On the Arabidopsis F-box protein SKIP19, a largely helical patch of surface places lysines and arginines beside hydrophobic side chains, a histidine and a few acids. A nanobody of 119 residues covers this patch, chiefly with its CDR1 and CDR3 loops. All structures and outcomes here are computed predictions, plausible but untested by experiment.

The target sequence: MASSSSPPAAMEVGESTNWTELPPELTSAILHRLGAIEILENAQKVCRSWRRVCKDPSMWRKIDMHNLGDLDDMDYNLEIMCRHAVDRSQGGLVDIGIWYFGTVDLLNYIAHRSSNLRSLRLIRCSQITDDGFVEAVVKLPLEELELSYCSFSVESLRVVGQCCLNMKTLKLNKHPQKENDDDALAIAETMPKLRHLQLCGNGLSDTGLNAILDNCSNLEHLDLRRCFNVNLVGDLQKRCFESVKVVRHPNDSIHDIDIGSSEDEDPYDFSDIDLMSGDDDFEGYYDFSGASDFSDYDQFDF

The starting binder sequence: QVQLQESGGGLVQAGGSLRLSCAASEREFKHYTMGWYRQAPGKEREFVATITRSGTTNYADSVKGRFTISRDNAKNTVYLQMNSLKPEDTAVYYCAADYETPFEQFDLWGQGTQVTVSS

Predicted starting complex, target first:
Amino acid sequence: MASSSSPPAAMEVGESTNWTELPPELTSAILHRLGAIEILENAQKVCRSWRRVCKDPSMWRKIDMHNLGDLDDMDYNLEIMCRHAVDRSQGGLVDIGIWYFGTVDLLNYIAHRSSNLRSLRLIRCSQITDDGFVEAVVKLPLEELELSYCSFSVESLRVVGQCCLNMKTLKLNKHPQKENDDDALAIAETMPKLRHLQLCGNGLSDTGLNAILDNCSNLEHLDLRRCFNVNLVGDLQKRCFESVKVVRHPNDSIHDIDIGSSEDEDPYDFSDIDLMSGDDDFEGYYDFSGASDFSDYDQFDF
Amino acid sequence: QVQLQESGGGLVQAGGSLRLSCAASEREFKHYTMGWYRQAPGKEREFVATITRSGTTNYADSVKGRFTISRDNAKNTVYLQMNSLKPEDTAVYYCAADYETPFEQFDLWGQGTQVTVSS
């Protein structure tokens, strides 16, 4: 809900309200709704009181570096901003999300300073090697991991599952893939404590899904959108709905997926229909999915 | 570990000039607001000058027109050119830095360099 693109996050408090004179606790509550870029580039510059709140380590327990990749008008470096935000957390960082600019060096910076990190989200970070990713994260007490539109191997996923024994949330999103159960089997083998699993675009089959259901008995949410090799009917459908509280079906709308796809920038989001990533192998699957662009304009205006 | 190191202090006659330098040793500070503060014996530390990322400067009234702050981002260094020095300018001068602040609130400080202006 970082929908406030307007300068002050709490403009709606009241017409005569002097934002600079709010008690620190109320200022903190308002500013917690902002992402790291908005805080560092704008909110901390409003007044001395806001800057003091923005420097409090409690503001940096969760860092959201979400960006649109179109910040050409601003002369700043997102990696430097991220390192600074991590510094402000003073070791208390528990949740960080990084879009596009992630590197092995940045991951190591975070891991060395954030021994209590529970949630790591990497979206479209193509510069991180398998070895670098594994080395940085296997000693972290991760309970939540998102790898969306990243190119990590199943072996890296398996090692992370073997080392991060309390994994409870996994989001592993890809452009629609050919049938392949490797991810599903690695998850089933190494992550039995999962409660939330999102596999948008995964190549798993009914076999892989059954393996997950066999081994992830605590699963509460299962998102199979764009998993076009799963036929969720009959006994398998019954099994899913009896075992899992929330199930998203392969053909359900993806308008609410918040991964660089920009659900509300336009009625049609071409980034989710990346013809380069798999269209040569899956052209029939990918081309038919234009249905998500036709009628359901997501009201989410980013 | 980020460190700020001042240099260029010393003894000078009233009316003279000195140029102070401050270099960062472990991190680029081109995105930081840099500043100079000073502390005379028995007095509180006082603001002298700041320069933002974009080059916007601000000065204490007592030094306006005599002191000039500047930065060289390629060398990761900020300078304070002090002209027309007065005995009341005698103090330890401290370099300060903080991420993009328009304010005089700084977390990073150097060790200081002594400036003594003799009458």
């Amino acid at each position: 809900m970082a929908s406030s693109s307007s300068p002050p996050a709490a403009m709606e408090v009241g017409e005569s309200t002097n934002w600079t004179e709010l008690p620190p606790e109320l200022t903190s509550a308002i500013l917690h709704r902002l992402g790291a870029i908005e805080i560092l580039e704008n909110a901390q510059k409003v007044c001395r009181s806001w800057r003091r709140v923005c420097k409090d380590p409690s503001m940096w327990r969760k860092i959201d570096m979400h960006n649109l990749g179109d910040l050409d008008d601003m002369d700043y470096n997102l990696e430097i901003m991220c390192r600074h935000a991590v510094d402000r957390s003073q070791g208390g960082l528990v949740d960080i999300g990084i879009w596009y600019f992630g590197t092995v060096d940045l991951l190591n910076y975070i891991a060395h300073r954030s021994s209590n990190l529970r949630s790591l989200r990497l979206i479209r970070c193509s510069q991180i090697t398998d070895d670098g990713f594994v080395e940085a994260v296997v000693k972290l007490p991760l309970e939540e991991l998102e790898l969306s539109y990243c190119s990590f191997s199943v072996e890296s996923l398996r090692v992370v599952g073997q080392c991060c024994l309390n994994m409870k949330t996994l989001k592993l999103n890809k452009h629609p893939q050919k049938e392949n159960d490797d991810d599903a089997l690695a998850i089933a083998e190494t992550m039995p404590k999962l409660r939330h699993l999102q596999l948008c675009g995964n190549g798993l089959s009914d076999t892989g899904l059954n393996a997950i259901l066999d081994n992830c008995s605590n699963l509460e949410h299962l998102d199979l959108r764009r998993c076009f090799n799963v036929n969720l009917v009959g006994d398998l459908q019954k099994r899913c709905f009896e075992s899992v509280k929330v199930v998203r079906h392969p053909n359900d709308s993806i308008h609410d997926i918040d991964i660089g796809s920009s659900e509300d920038e336009d009625p049609y989001d071409f980034s989710d229909i990346d013809l380069m990533s798999g269209d040569d192998d899956f052209e029939g699957y990918y081309d038919f999915s234009g249905a998500s662009d036709f009628s359901d304009y997501d009201q989410f205006d980013f | 570990q980020v460190q700020l190191q001042e240099s260029g202090g010393g003894l000078v006659q009233a009316g003279g000039s000195l140029r102070l330098s401050c270099a960062a040793s472990e991190r680029e500070f081109k995105h930081y607001t840099m500043g100079w503060y000073r502390q005379a014996p028995g007095k509180e530390r006082e603001f002298v000058a700041t320069i933002t990322r974009s080059g916007t400067t601000n000065y204490a009234d007592s030094v306006k027109g005599r002191f000039t702050i500047s930065r060289d981002n390629a060398k990761n260094t900020v300078y304070l050119q002090m002209n027309s020095l007065k005995p009341e300018d005698t103090a330890v001068y401290y370099c300060a830095a903080d991420y993009e602040t328009p304010f005089e609130q700084f977390d990073l400080w150097g060790q200081g360099t002594q400036v003594t202006v003799s009458s």

Numbering runs sequentially along each chain, without an antibody scheme. Each design is made from the running best and compared with it.

In this model, P102E probably leaves the binder worse at binding the target. The CDR3 proline rests against target K45. A glutamate might seem a natural partner for that lysine, but the variant cannot be placed reliably, so no such pairing can be claimed. Proline's rigidity may help to shape the loop. The starting design remains the running best.

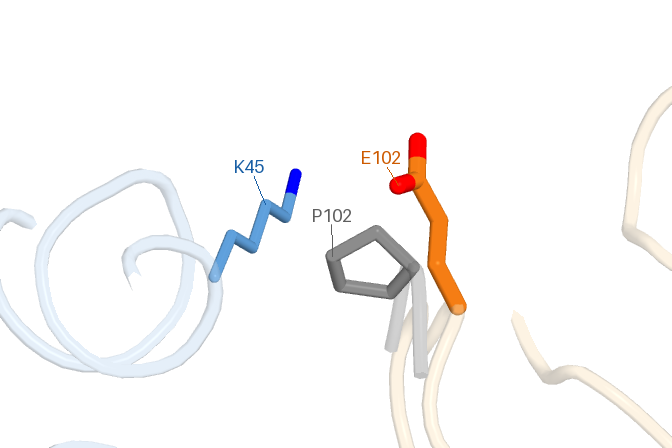
P102E beside target K45, with the old side chain in gray, the new one in orange and the target in blue. The close-ups each come from a single predicted structure, whose polar contacts are dashed; only those that persist from model to model count as bonds in the text.

With H31Y, predicted binding improves. The CDR1 histidine lies against target Y76 and I80, and tyrosine keeps both while reaching N77. The larger ring plausibly covers more of this junction of loop and helix. Elsewhere, binder D98 gains a hydrogen bond to target H84, although binder E100 loses its salt bridge to target K45. H31Y is carried forward.

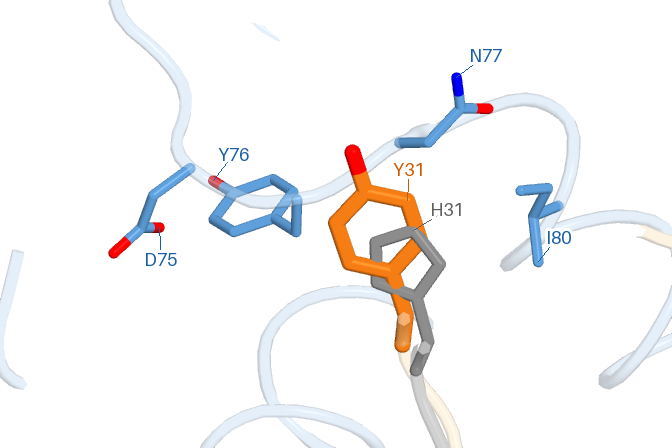
H31Y among target D75, Y76, N77 and I80.

The complex bearing Y99F is likely far looser than that of the running best. In CDR3, the tyrosine sits against target L40, E41, M81 and H84 and hydrogen-bonds to E41. Phenylalanine, which lacks only the hydroxyl, keeps the other contacts but lets go of E41, and binder R53 loses its salt bridge to the same glutamate. The site seems to want a hydrogen-bond donor as well as a ring. Tyrosine stays.

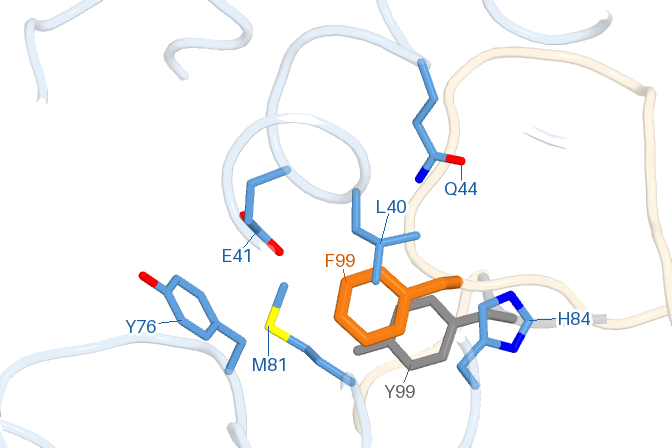
Y99F with target L40, E41, Q44, Y76, M81 and H84.

Under Y31M, computed affinity holds about steady. Methionine touches target N77 and I80 but gives up Y76, and the binder shifts: its R27 trades a salt bridge with target D87 for one with E79, while its K30 meets target I80. These gains and losses may roughly cancel. The running best keeps Y31.

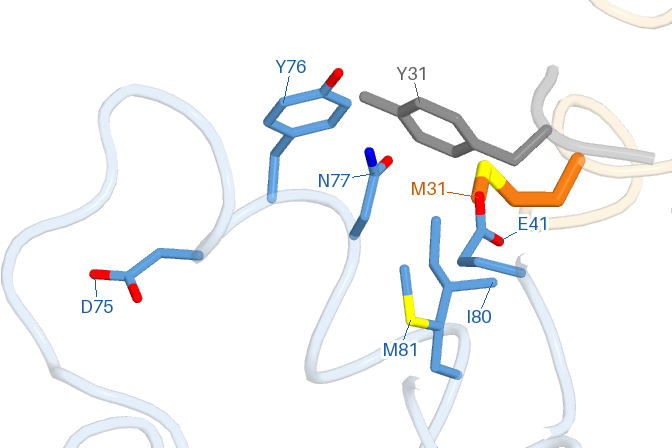
Y31M with target E41, D75, Y76, N77, I80 and M81.

The model indicates that Y99L greatly weakens the interface. Leucine is hydrophobic, but it has neither the flat ring that tyrosine lays against target L40, M81 and H84 nor a donor for E41. That explanation is an inference from chemistry, since the variant has no dependable position on the target. The mutation is dropped.

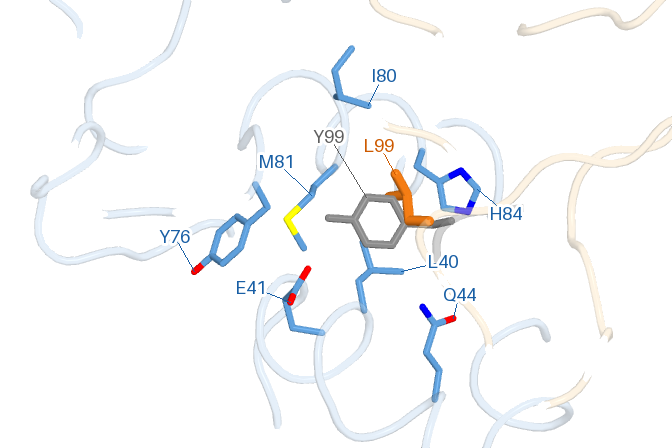
Y99L with target L40, E41, Q44, Y76, I80, M81 and H84.

In this model, Y99W appears to make the binder far better at binding the target. Tryptophan preserves the contacts with target L40, M81 and H84 and the hydrogen bond to E41, and extends to Y76 and I80. Its indole offers a broader face together with an NH donor, a combination that would explain why it outdoes tyrosine where phenylalanine and leucine fall short. W99 enters the running best.

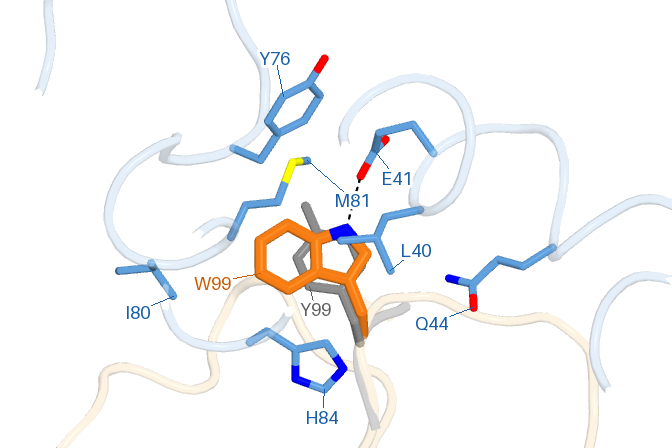
Y99W with target L40, E41, Q44, Y76, I80, M81 and H84.

With T101Y+Q105T, modelled binding weakens sharply. In the running best, binder T101 hydrogen-bonds to target R51, while binder Q105 makes a backbone hydrogen bond to that arginine and leans on target K55. Neither replacement can be located with confidence. A bulky ring may crowd R51, or a branched threonine may distort the loop, but the effects cannot be separated. Neither mutation is kept.

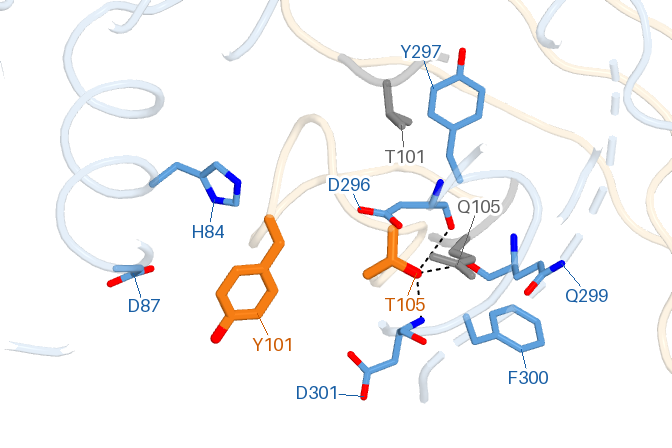
T101Y+Q105T, with the old binder superposed on the new pose, near target H84, D87, D296, Y297, Q299, F300 and D301.

The complex formed with W99S+E100A+Q105N is predicted to be much looser than with the running best. Binder W99 had covered the hydrophobic patch, E100 had touched target Q44 and K45, and Q105 had met target R51 and K55. The new arrangement is uncertain. Loss of the indole is a reasonable suspect, given the single mutations at position 99, though the other changes may contribute. The running best stands.

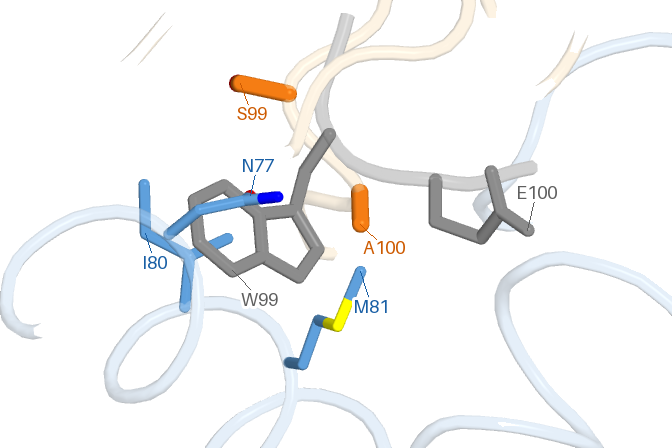
W99S+E100A, with the old binder superposed on the new pose, near target N77, I80 and M81.

Under D107S, predicted affinity falls steeply. This aspartate, late in CDR3, forms salt bridges with target K55 and R88. Serine is short and neutral, and the model finds no convincing placement for the variant. A negative charge between these basic residues probably helps to anchor the loop, and D107 is retained.

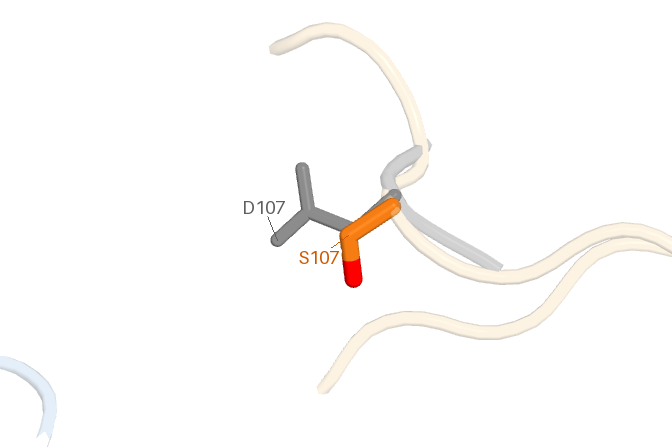
D107S, with the old binder superposed on the new pose and no target residue near enough to draw.

According to the model, F103S+Q105S+D107Q severely weakens the interface. Binder F103 had lain along target K45, V46, C47, R48 and R51, with binder Q105 and D107 both reaching target K55. The variant gives no trustworthy contacts to compare. It removes an aromatic surface along with the charge at position 107, and either loss could matter. These mutations are set aside.

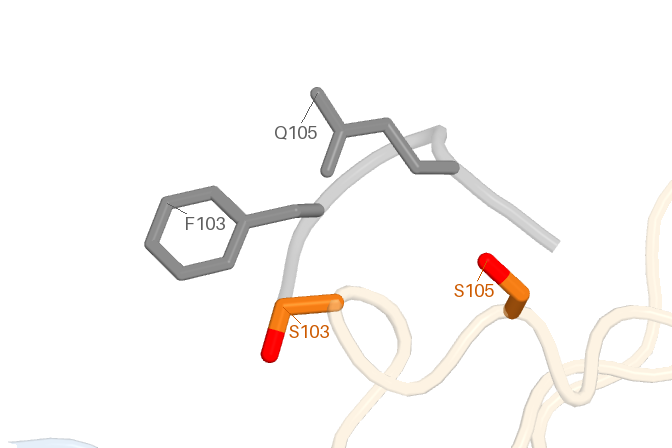
F103S+Q105S, with the old binder superposed on the new pose and no target residue near enough to draw.

In this model, E100D+F103Y+Q105D appears to leave the binder slightly better at binding the target. Binder D100 forms a salt bridge with target K45, which the glutamate had only rested against. Binder Y103 keeps most of the phenylalanine's packing and adds hydrogen bonds to the backbone of target K45 and C47. Binder D105 adds a salt bridge to target R51. Acids and a hydroxyl plausibly suit this basic stretch, but the small gain cannot be assigned to any one mutation. All three are carried forward.

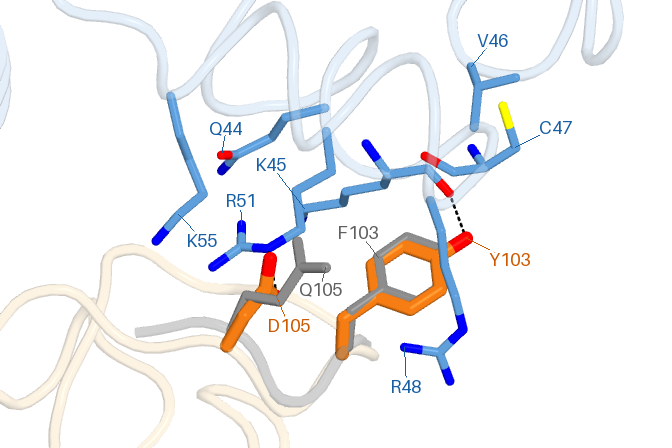
F103Y+Q105D along target Q44, K45, V46, C47, R48, R51 and K55.

With L108Y, binding is expected to improve. The leucine at the end of CDR3 makes no lasting contact, whereas tyrosine settles against target H84 and D87 and hydrogen-bonds to both. Binder E26 also gains a salt bridge to target R83. The longer, polar-tipped side chain seems to draw an idle position into the interface, and this design becomes the running best.

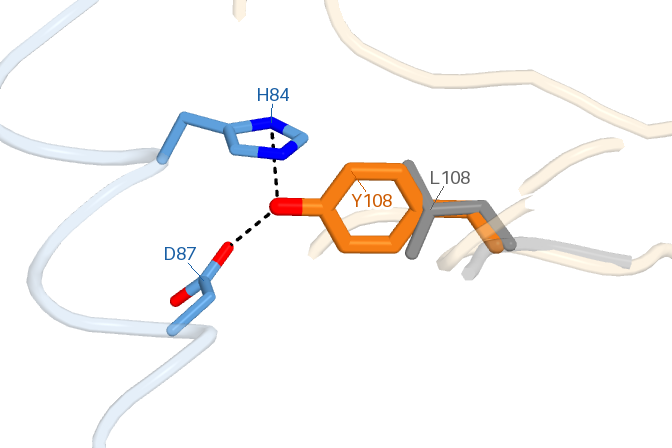
L108Y beside target H84 and D87.

The complex bearing W99Y+Y103E+E104Y is likely far looser than that of the running best. Binder Y99 still bonds to target E41 but lacks tryptophan's reach to Y76 and I80. Binder E103 holds no stable contact where the ring had lain, despite the positive charges nearby. Binder Y104 touches target R48 and R51 at the cost of the salt bridge to R48. The earlier comparison at position 99 suggests that W99Y accounts for some of the loss, and the design is not kept.

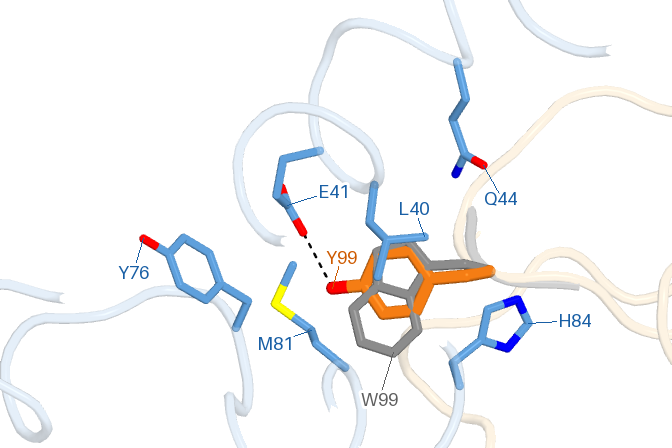
W99Y, with the old binder superposed on the new pose, among target L40, E41, Q44, Y76, M81 and H84.

Under R27W+D98Q+D100W, computed affinity drops a long way. Each mutation removes a paired charge: binder R27 had bridged to target D87, binder D98 to target R51, K55 and R88, and binder D100 to target K45. Where the replacements would sit is unresolved. Lost salt bridges and added bulk are both possible causes, and the running best is unchanged.

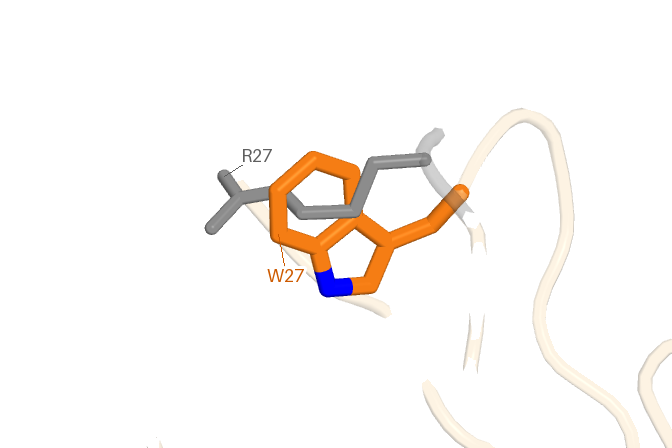
R27W, with the old binder superposed on the new pose and no target residue near enough to draw.

The best design of the series carries H31Y+Y99W+E100D+F103Y+Q105D+L108Y. It is predicted to bind far better than the starting design, and its interface is modelled with confidence.

Its sequence: QVQLQESGGGLVQAGGSLRLSCAASEREFKYYTMGWYRQAPGKEREFVATITRSGTTNYADSVKGRFTISRDNAKNTVYLQMNSLKPEDTAVYYCAADWDTPYEDFDYWGQGTQVTVSS

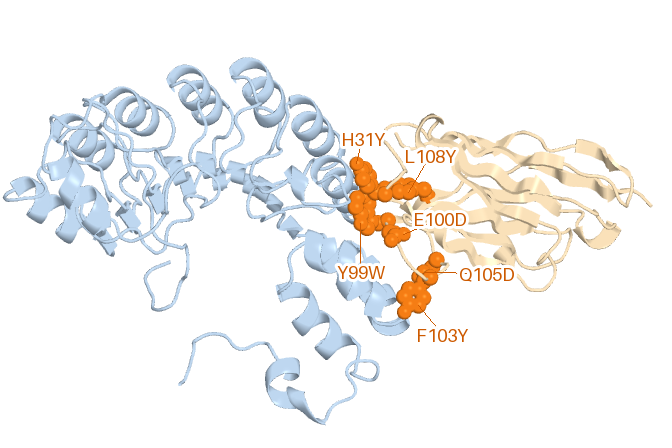
The whole final complex, with the target in pale blue, the binder in pale orange and the side chains that differ from the start as orange spheres.

Against SKIP19, the predictions favor a broad aromatic side chain with a hydrogen-bond donor at binder position 99, best supplied here by tryptophan, which covers target L40, Y76, I80, M81 and H84 while bonding to E41. They also favor aspartate at binder position 107, facing target K55 and R88, and tyrosine at 108, facing target H84 and D87. At binder position 31, tyrosine is preferred to histidine, with methionine about as good. Evidence from combined mutations, which is less direct, supports a ring at binder position 103, acids at 98, 100, 104 and 105 along the target's basic stretch, and keeping binder R27 and T101. The predictions argue against removing the ring or donor at 99, neutralizing paired charges and, more tentatively, replacing P102 or the ring at 103 with an acid simply because a positive charge lies nearby.